Side-chain swaps in a minibinder against an anti-sigma factor antagonist

The starting design was a helical minibinder of 76 residues that laid its second and third helices against an anti-sigma factor antagonist from the PVC group.

Target sequence: MSLQVTSKETKKGSVIVALNGRLDTATAPDCEAALKPFLGGKVRYITLDLSKLAYISSMGLRVILNACKAMEDRKGRLVATNMQAPIAKVFEVADILPKTDVFNNVEEADQYLDAIQRKEQLSHMEFPE

Starting design: SSEEAREELLRLLRRVYEMVERGESDDEIWKVVLEALQRAPPEIKEVIREVFIVNVMASREEFRRFIERLLRRYGQ

The predicted pose of the binder on its target:
């Protein structure tokens, strides 16, 4: 009813996290707790699937922004996909995430993240330490 | 038009400040700010965007002080 958070590892270091329902003041702690395991350790890329996210409050947006910052601090990335029009408008109007971190679907996000990962791998091969 | 933009900003800031004083929720405040941001003339768009972000990221007390600073800056 309120919020269901599910996750699936798509490949090593990459996780899709789907939000289904309402991300509001009452459910923000649940979302924060569900994301926390991925903000450390082996995860480099988080893709939020927001296709079933119907509502976001200011507290919910704070959870997402804090997760974005945490991933950025670790040289990873959190990207958003499949936003419904009202939520997409909030992100667009307020310039919440860079356009490069918002995608129409998971496939586009995966392709972008794969390209970034391949560039990083090639860099290490050129300058092995 | 520059003066009109400043007056529009002040009306928003005063409205938001009153909402804070009445104890209205962060979500009620962010709706007002978001609507204003959508209609904002270019001269004040960035200031209103900052108001939106501070409402989301800061504590209520920090937000109140931020609005007070803006009211002093643009109201004088």

On the binder's second helix, D27 hydrogen-bonded to target S58, W30 lay across target I56, S57, S58, L61 and V90, and L34, L37 and Q38 gathered around target V93. On the third, R49 met target D95, F52 rested on target L61 and A94, and V56 and M57 lay against target R62. All structures and binding changes described here were computational predictions rather than observations. Every swap was made in the binder, and each variant was built on and compared with the best design so far.

The first change was D26Y/L34F/L37G/F52W, and its predicted effect was a far looser hold on the target. The variant could not be placed reliably. Larger rings at 34 and 52 may have crowded the surface around target V90 and A94, while glycine removed the side chain that had met target V93.

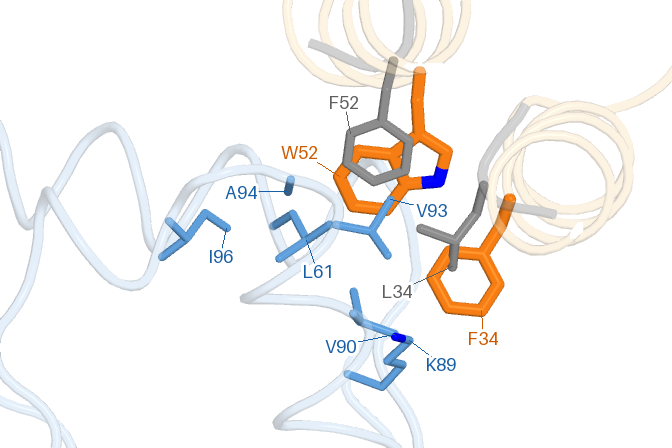
F52W and L34F near target L61, V90, V93 and A94, with old side chains in gray, new ones in orange and target residues in blue. Dashes in these pictures mark polar contacts in a single prediction; the description keeps to bonds found in a majority of the models.

With D26I/D27S/L34Q/R49K, predicted binding went down sharply, and again no dependable placement emerged. The swaps altered both the aspartate bonded to target S58 and the leucine covering target V90 and V93, so the cost could have been polar, hydrophobic or both.

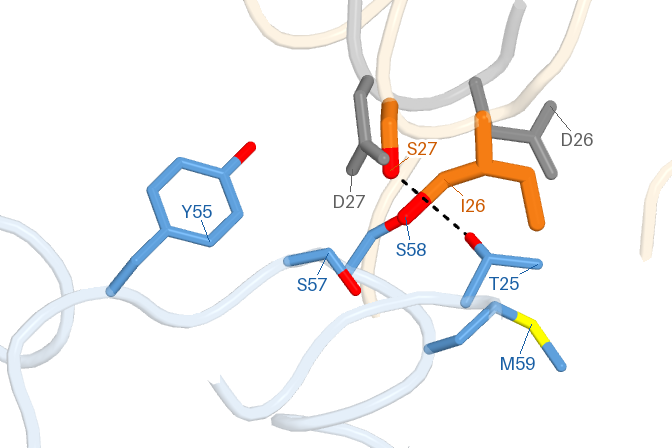
D27S and D26I beside target Y55, S57 and S58.

D27W/L34W/F52L/M57V was a probable impairment, and a large one. Its binding arrangement was uncertain. Tryptophan may have been too bulky at 27 and 34, and the smaller residues at 52 and 57 may have fallen short of target L61 and L65.

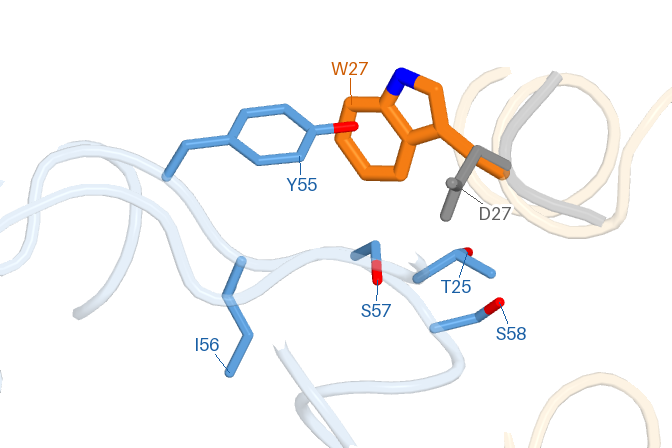
D27W near target Y55, S57 and S58, with the variant laid onto the earlier design's pose.

Q38E was favorable for predicted binding. The glutamine had touched only target V93, whereas the glutamate kept that contact and formed a salt bridge with target K89. A side chain of nearly the same size now offered a complementary charge, which probably explained the gain. This variant became the best design so far.

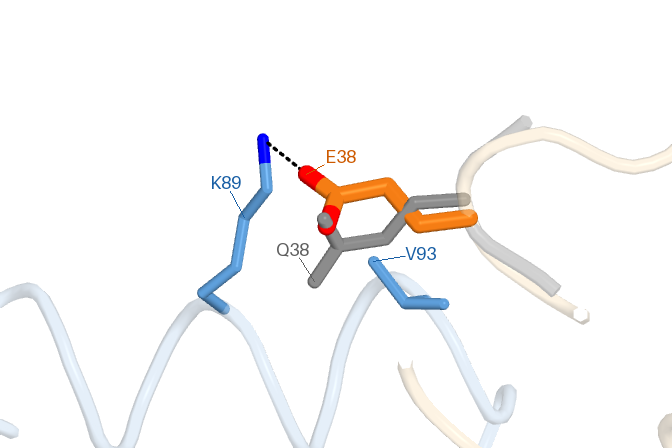
Q38E beside target K89 and V93.

The next change, D27N, loosened the modelled hold. The aspartate had hydrogen-bonded to the backbone and side chain of target S58, but the asparagine variant yielded no trustworthy complex. In this setting, the neutral amide may have accepted those bonds less well than the carboxylate.

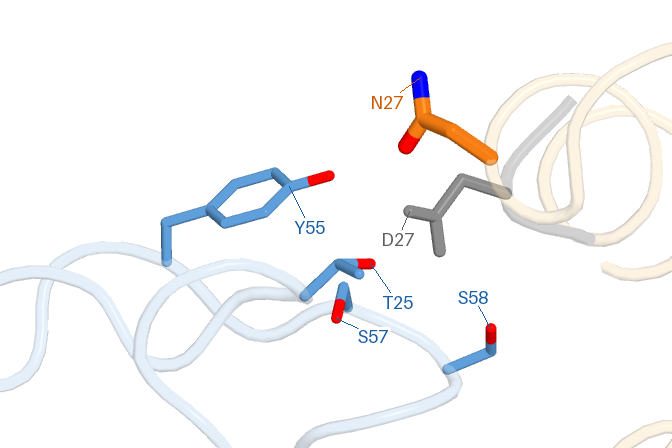
D27N near target S57 and S58, with the variant superimposed on the earlier design's pose.

With W30F/E35D, computed binding went up greatly. The smaller ring at 30 stayed against target S57, S58 and L61 but left I56 and V90, and binder D27 lost its bond to the side chain of target S58. Position 35 had no lasting contact before or after. Phenylalanine may have fitted more comfortably, although lost contacts did not explain a gain and neither swap was tested alone. Both were carried forward.

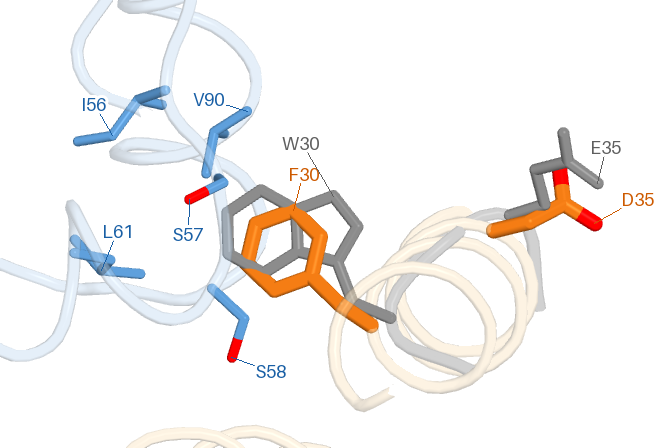
W30F and E35D with target I56, S57, S58, L61 and V90.

F63L was a probable wash. The position lay on the binder's fourth helix, where neither residue made steady contact with the target, and the swap was not kept.

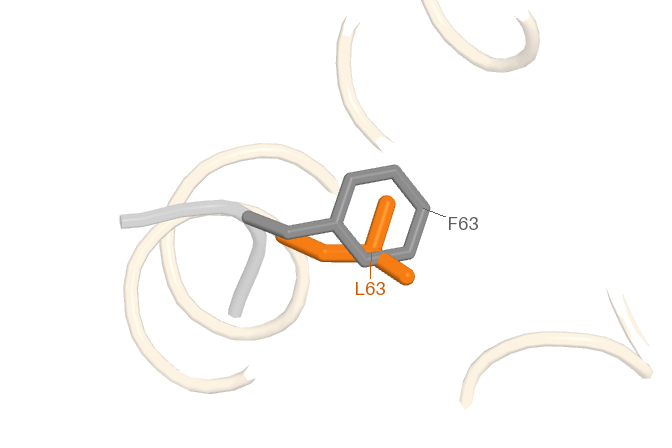
F63L, with no target residue close enough to be drawn.

D26F/V56I was unfavorable for predicted binding. The ring at 26 only grazed target S58, as the aspartate had, while isoleucine added that serine to the contacts with target L61 and R62. Binder D27 gained hydrogen bonds to target T25 and S58 but left S57, and binder L34 left target V93. The new contacts may have come at the price of a shifted second helix.

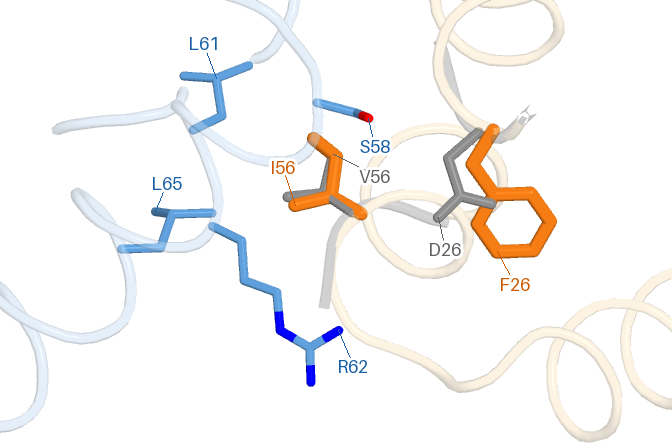
V56I and D26F near target S58, L61 and R62.

The change F30K/N55G made the predicted hold far looser. Lysine hydrogen-bonded to the backbone of target I56 and still met S58, but lost the ring's packing against S57 and L61. Glycine gave up a faint contact with target S58. A charge in a partly hydrophobic site and a flexible residue within the third helix were both plausible causes.

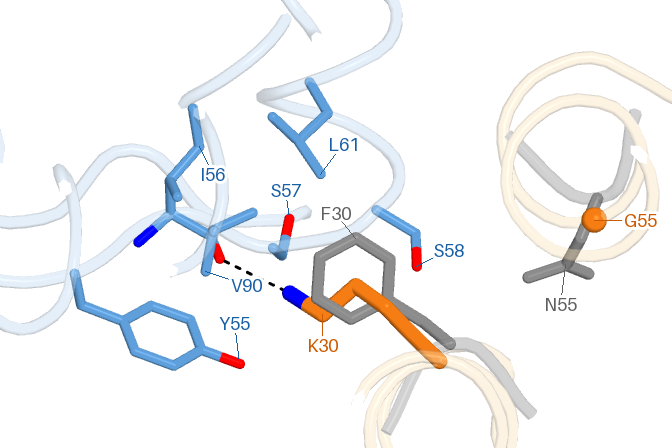
F30K and N55G near target I56, S57, S58 and L61.

With F30M/F52V, expected binding fell steeply, and the binder could not be positioned with confidence. Both original rings had rested on target L61, and a flexible methionine and a short valine probably could not replace that cover.

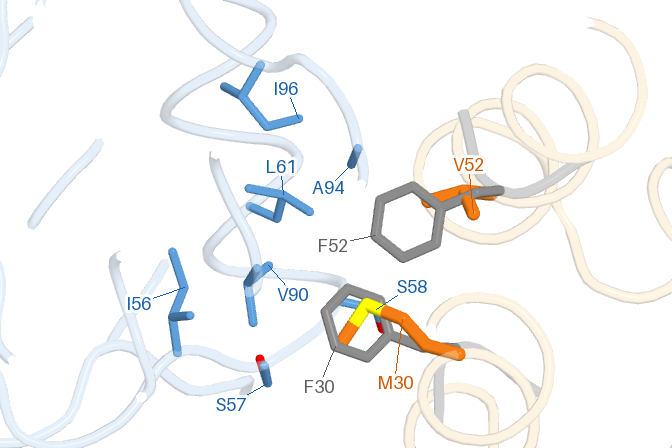
F30M and F52V around target L61, V90 and A94.

D27G was a probable impairment of large size. The aspartate had lain against target S57 and bonded to the backbone of S58, whereas glycine kept no steady contact. As a lone swap, it suggested that this polar anchor mattered, although glycine may also have destabilized the helix.

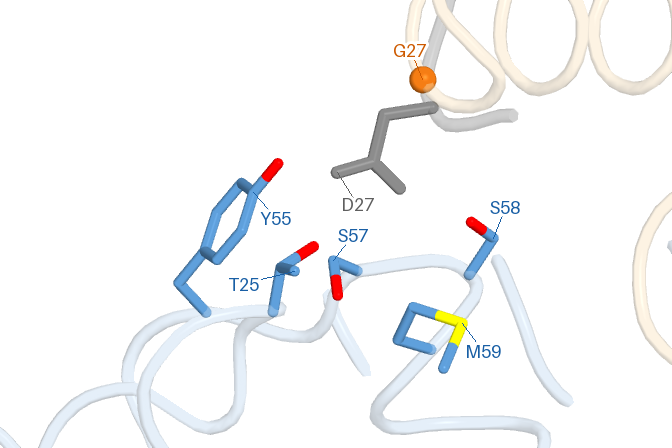
D27G beside target Y55, S57 and S58.

F52L/N55L was unfavorable for modelled binding. Leucine at 52 reached target A94 but not L61, and position 55 no longer brushed target S58. Binder D27, L34 and L37 also lost contact with target S57, V90 and A94, respectively, suggesting that the disturbance spread to the neighbouring helix.

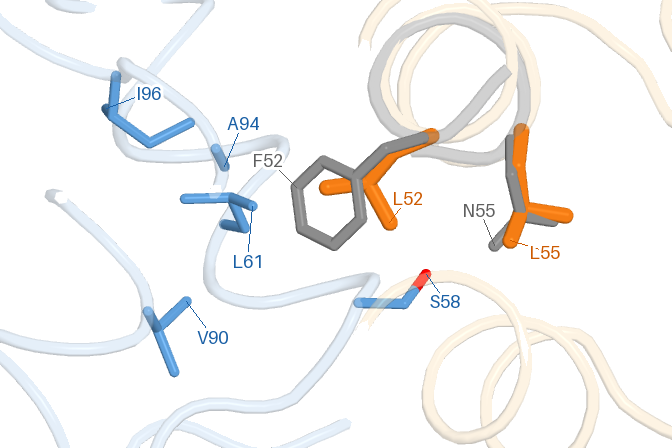
F52L and N55L near target S58, L61 and A94.

The change F52L, made alone, also loosened the predicted hold. Contact with target A94 again survived while that with L61 disappeared. Hydrophobic character was apparently insufficient here without the reach and flat face of the ring.

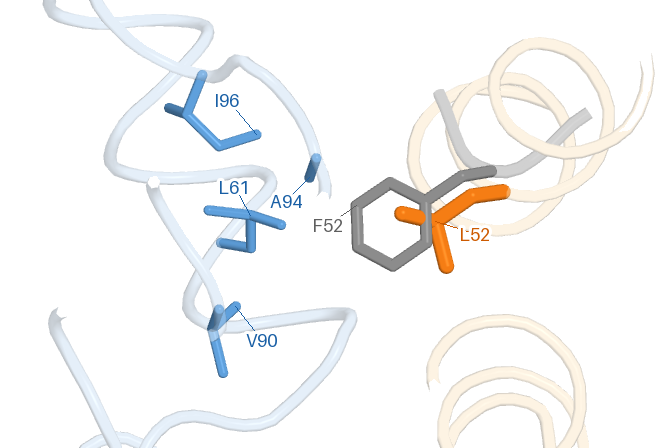
F52L with target L61, V90, A94 and I96.

With E18A/D26S/D27N/K31Q, predicted binding went up. Serine at 26 turned a marginal contact with target S58 into a hydrogen bond, and asparagine at 27 kept the aspartate's contacts while adding a hydrogen bond to target Y55. Position 18 stayed off the interface, and position 31 still only skimmed target Y55. Since D27N alone had fared worse in an earlier background, its value seemed to depend on its neighbours, possibly S26 or F30. No single swap could be credited, and all four entered the best design so far.

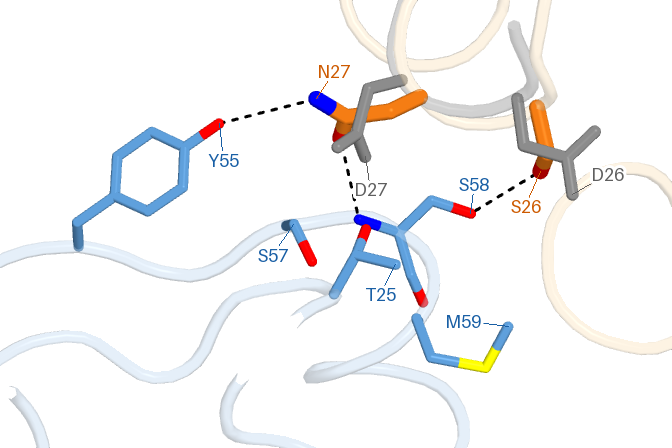
D27N and D26S beside target Y55, S57 and S58.

F52L, repeated in this new background, was a probable impairment. Leucine once more missed target L61, and binder L37 lost target A94. Binder N27 and V56 gained contacts with target S58, but these apparently did not compensate.

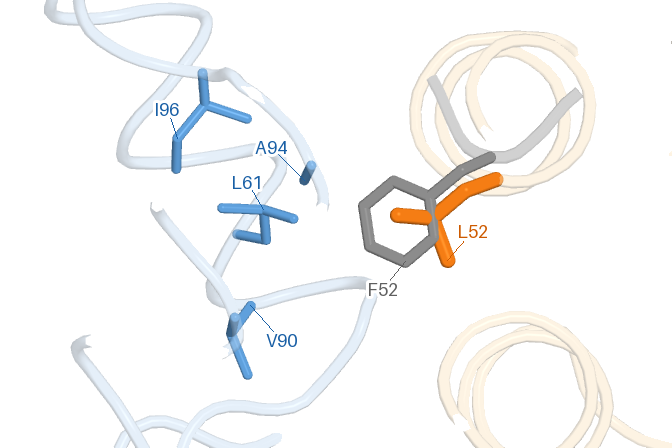
F52L near target L61 and A94.

E38F was about neutral for computed binding. The ring lay against target K89 and V93 without the salt bridge, and binder L34 lost target V93. Nonpolar packing along the lysine's chain may have offset the missing charge pair. The glutamate was retained.

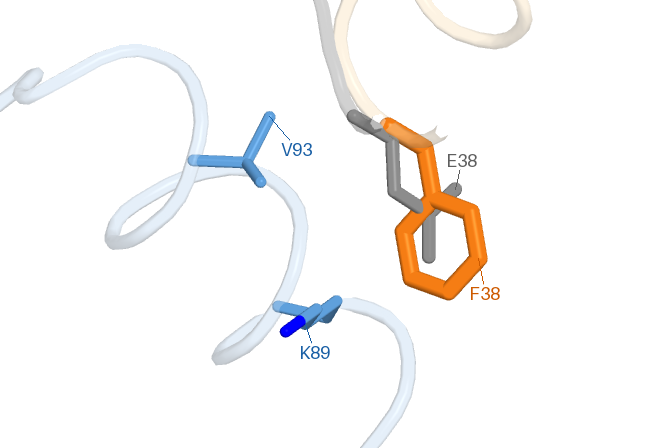
E38F beside target K89 and V93.

The change S26G/L34Q/E38V/F52M left the modelled hold far looser. Glycine lost the hydrogen bond to target S58, glutamine scarcely reached target V90 and V93, valine could form no salt bridge with target K89, and methionine missed target L61. With so much of the interface altered together, the loss could not be assigned to one swap.

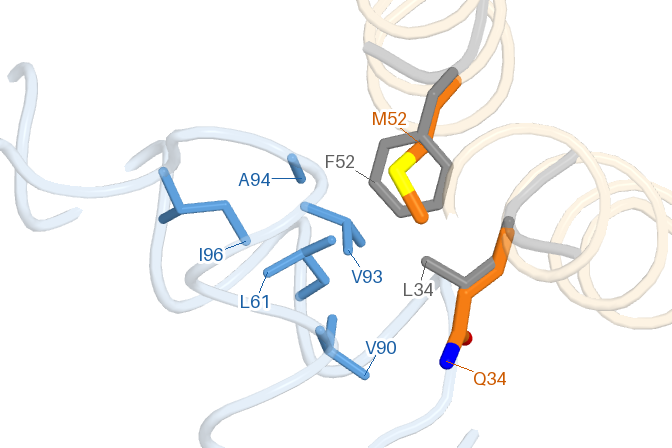
F52M and L34Q near target L61, V90, V93 and A94.

With S26L/L34M, predicted binding dropped sharply. Leucine at 26 could not supply the serine's hydrogen bond to target S58, methionine at 34 kept target V90 but lost V93, and binder R49 left target A94. Either the missing hydroxyl or the altered hydrophobic shape could have been responsible.

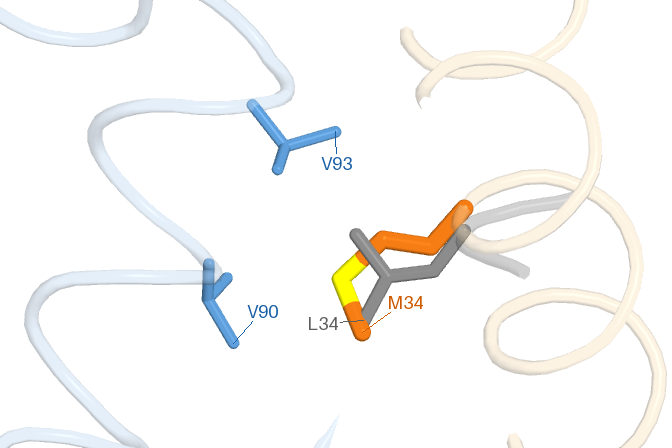
L34M beside target V90 and V93.

The best design overall therefore carried E18A/D26S/D27N/W30F/K31Q/E35D/Q38E. It was predicted to bind far better than the start, and its interface was modelled with confidence.

Final design: SSEEAREELLRLLRRVYAMVERGESSNEIFQVVLDALERAPPEIKEVIREVFIVNVMASREEFRRFIERLLRRYGQ

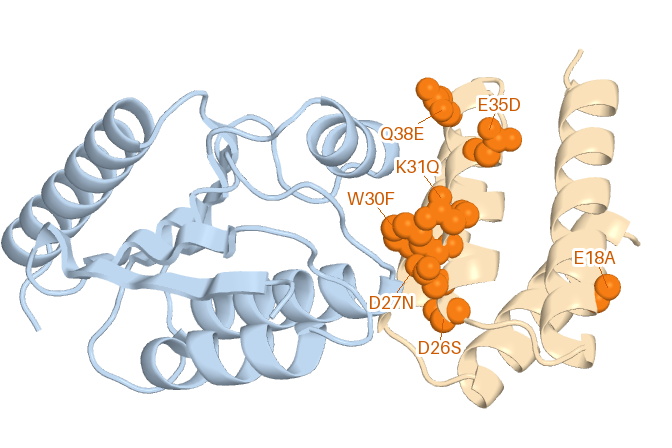
The whole final complex, with the target in pale blue, the binder in pale orange and the side chains that differ from the start as orange spheres.

The predictions favored a hydrophobic centre flanked by polar contacts. At the centre, binder F30 and F52 both met target L61, while L34 and L37 covered target V90, V93 and A94. The evidence was clearest for phenylalanine at 52, since positions 30, 34 and 37 changed only alongside others. Binder R49, V56 and M57 completed the face against target D95, R62 and L65, but were never tested singly.

At one edge, the predictions favored small hydrogen-bonding residues, S26 and N27 together, facing target Y55, S57 and S58. At the other, they preferred glutamate to glutamine at 38, opposite target K89, although phenylalanine did about as well. They argued against removing the side chain at 27 or the ring at 52 and, on the weaker evidence of combined swaps, against large hydrophobic residues at 26, nonaromatic residues at 30, replacements for L34 and glycine elsewhere in the contacting helices.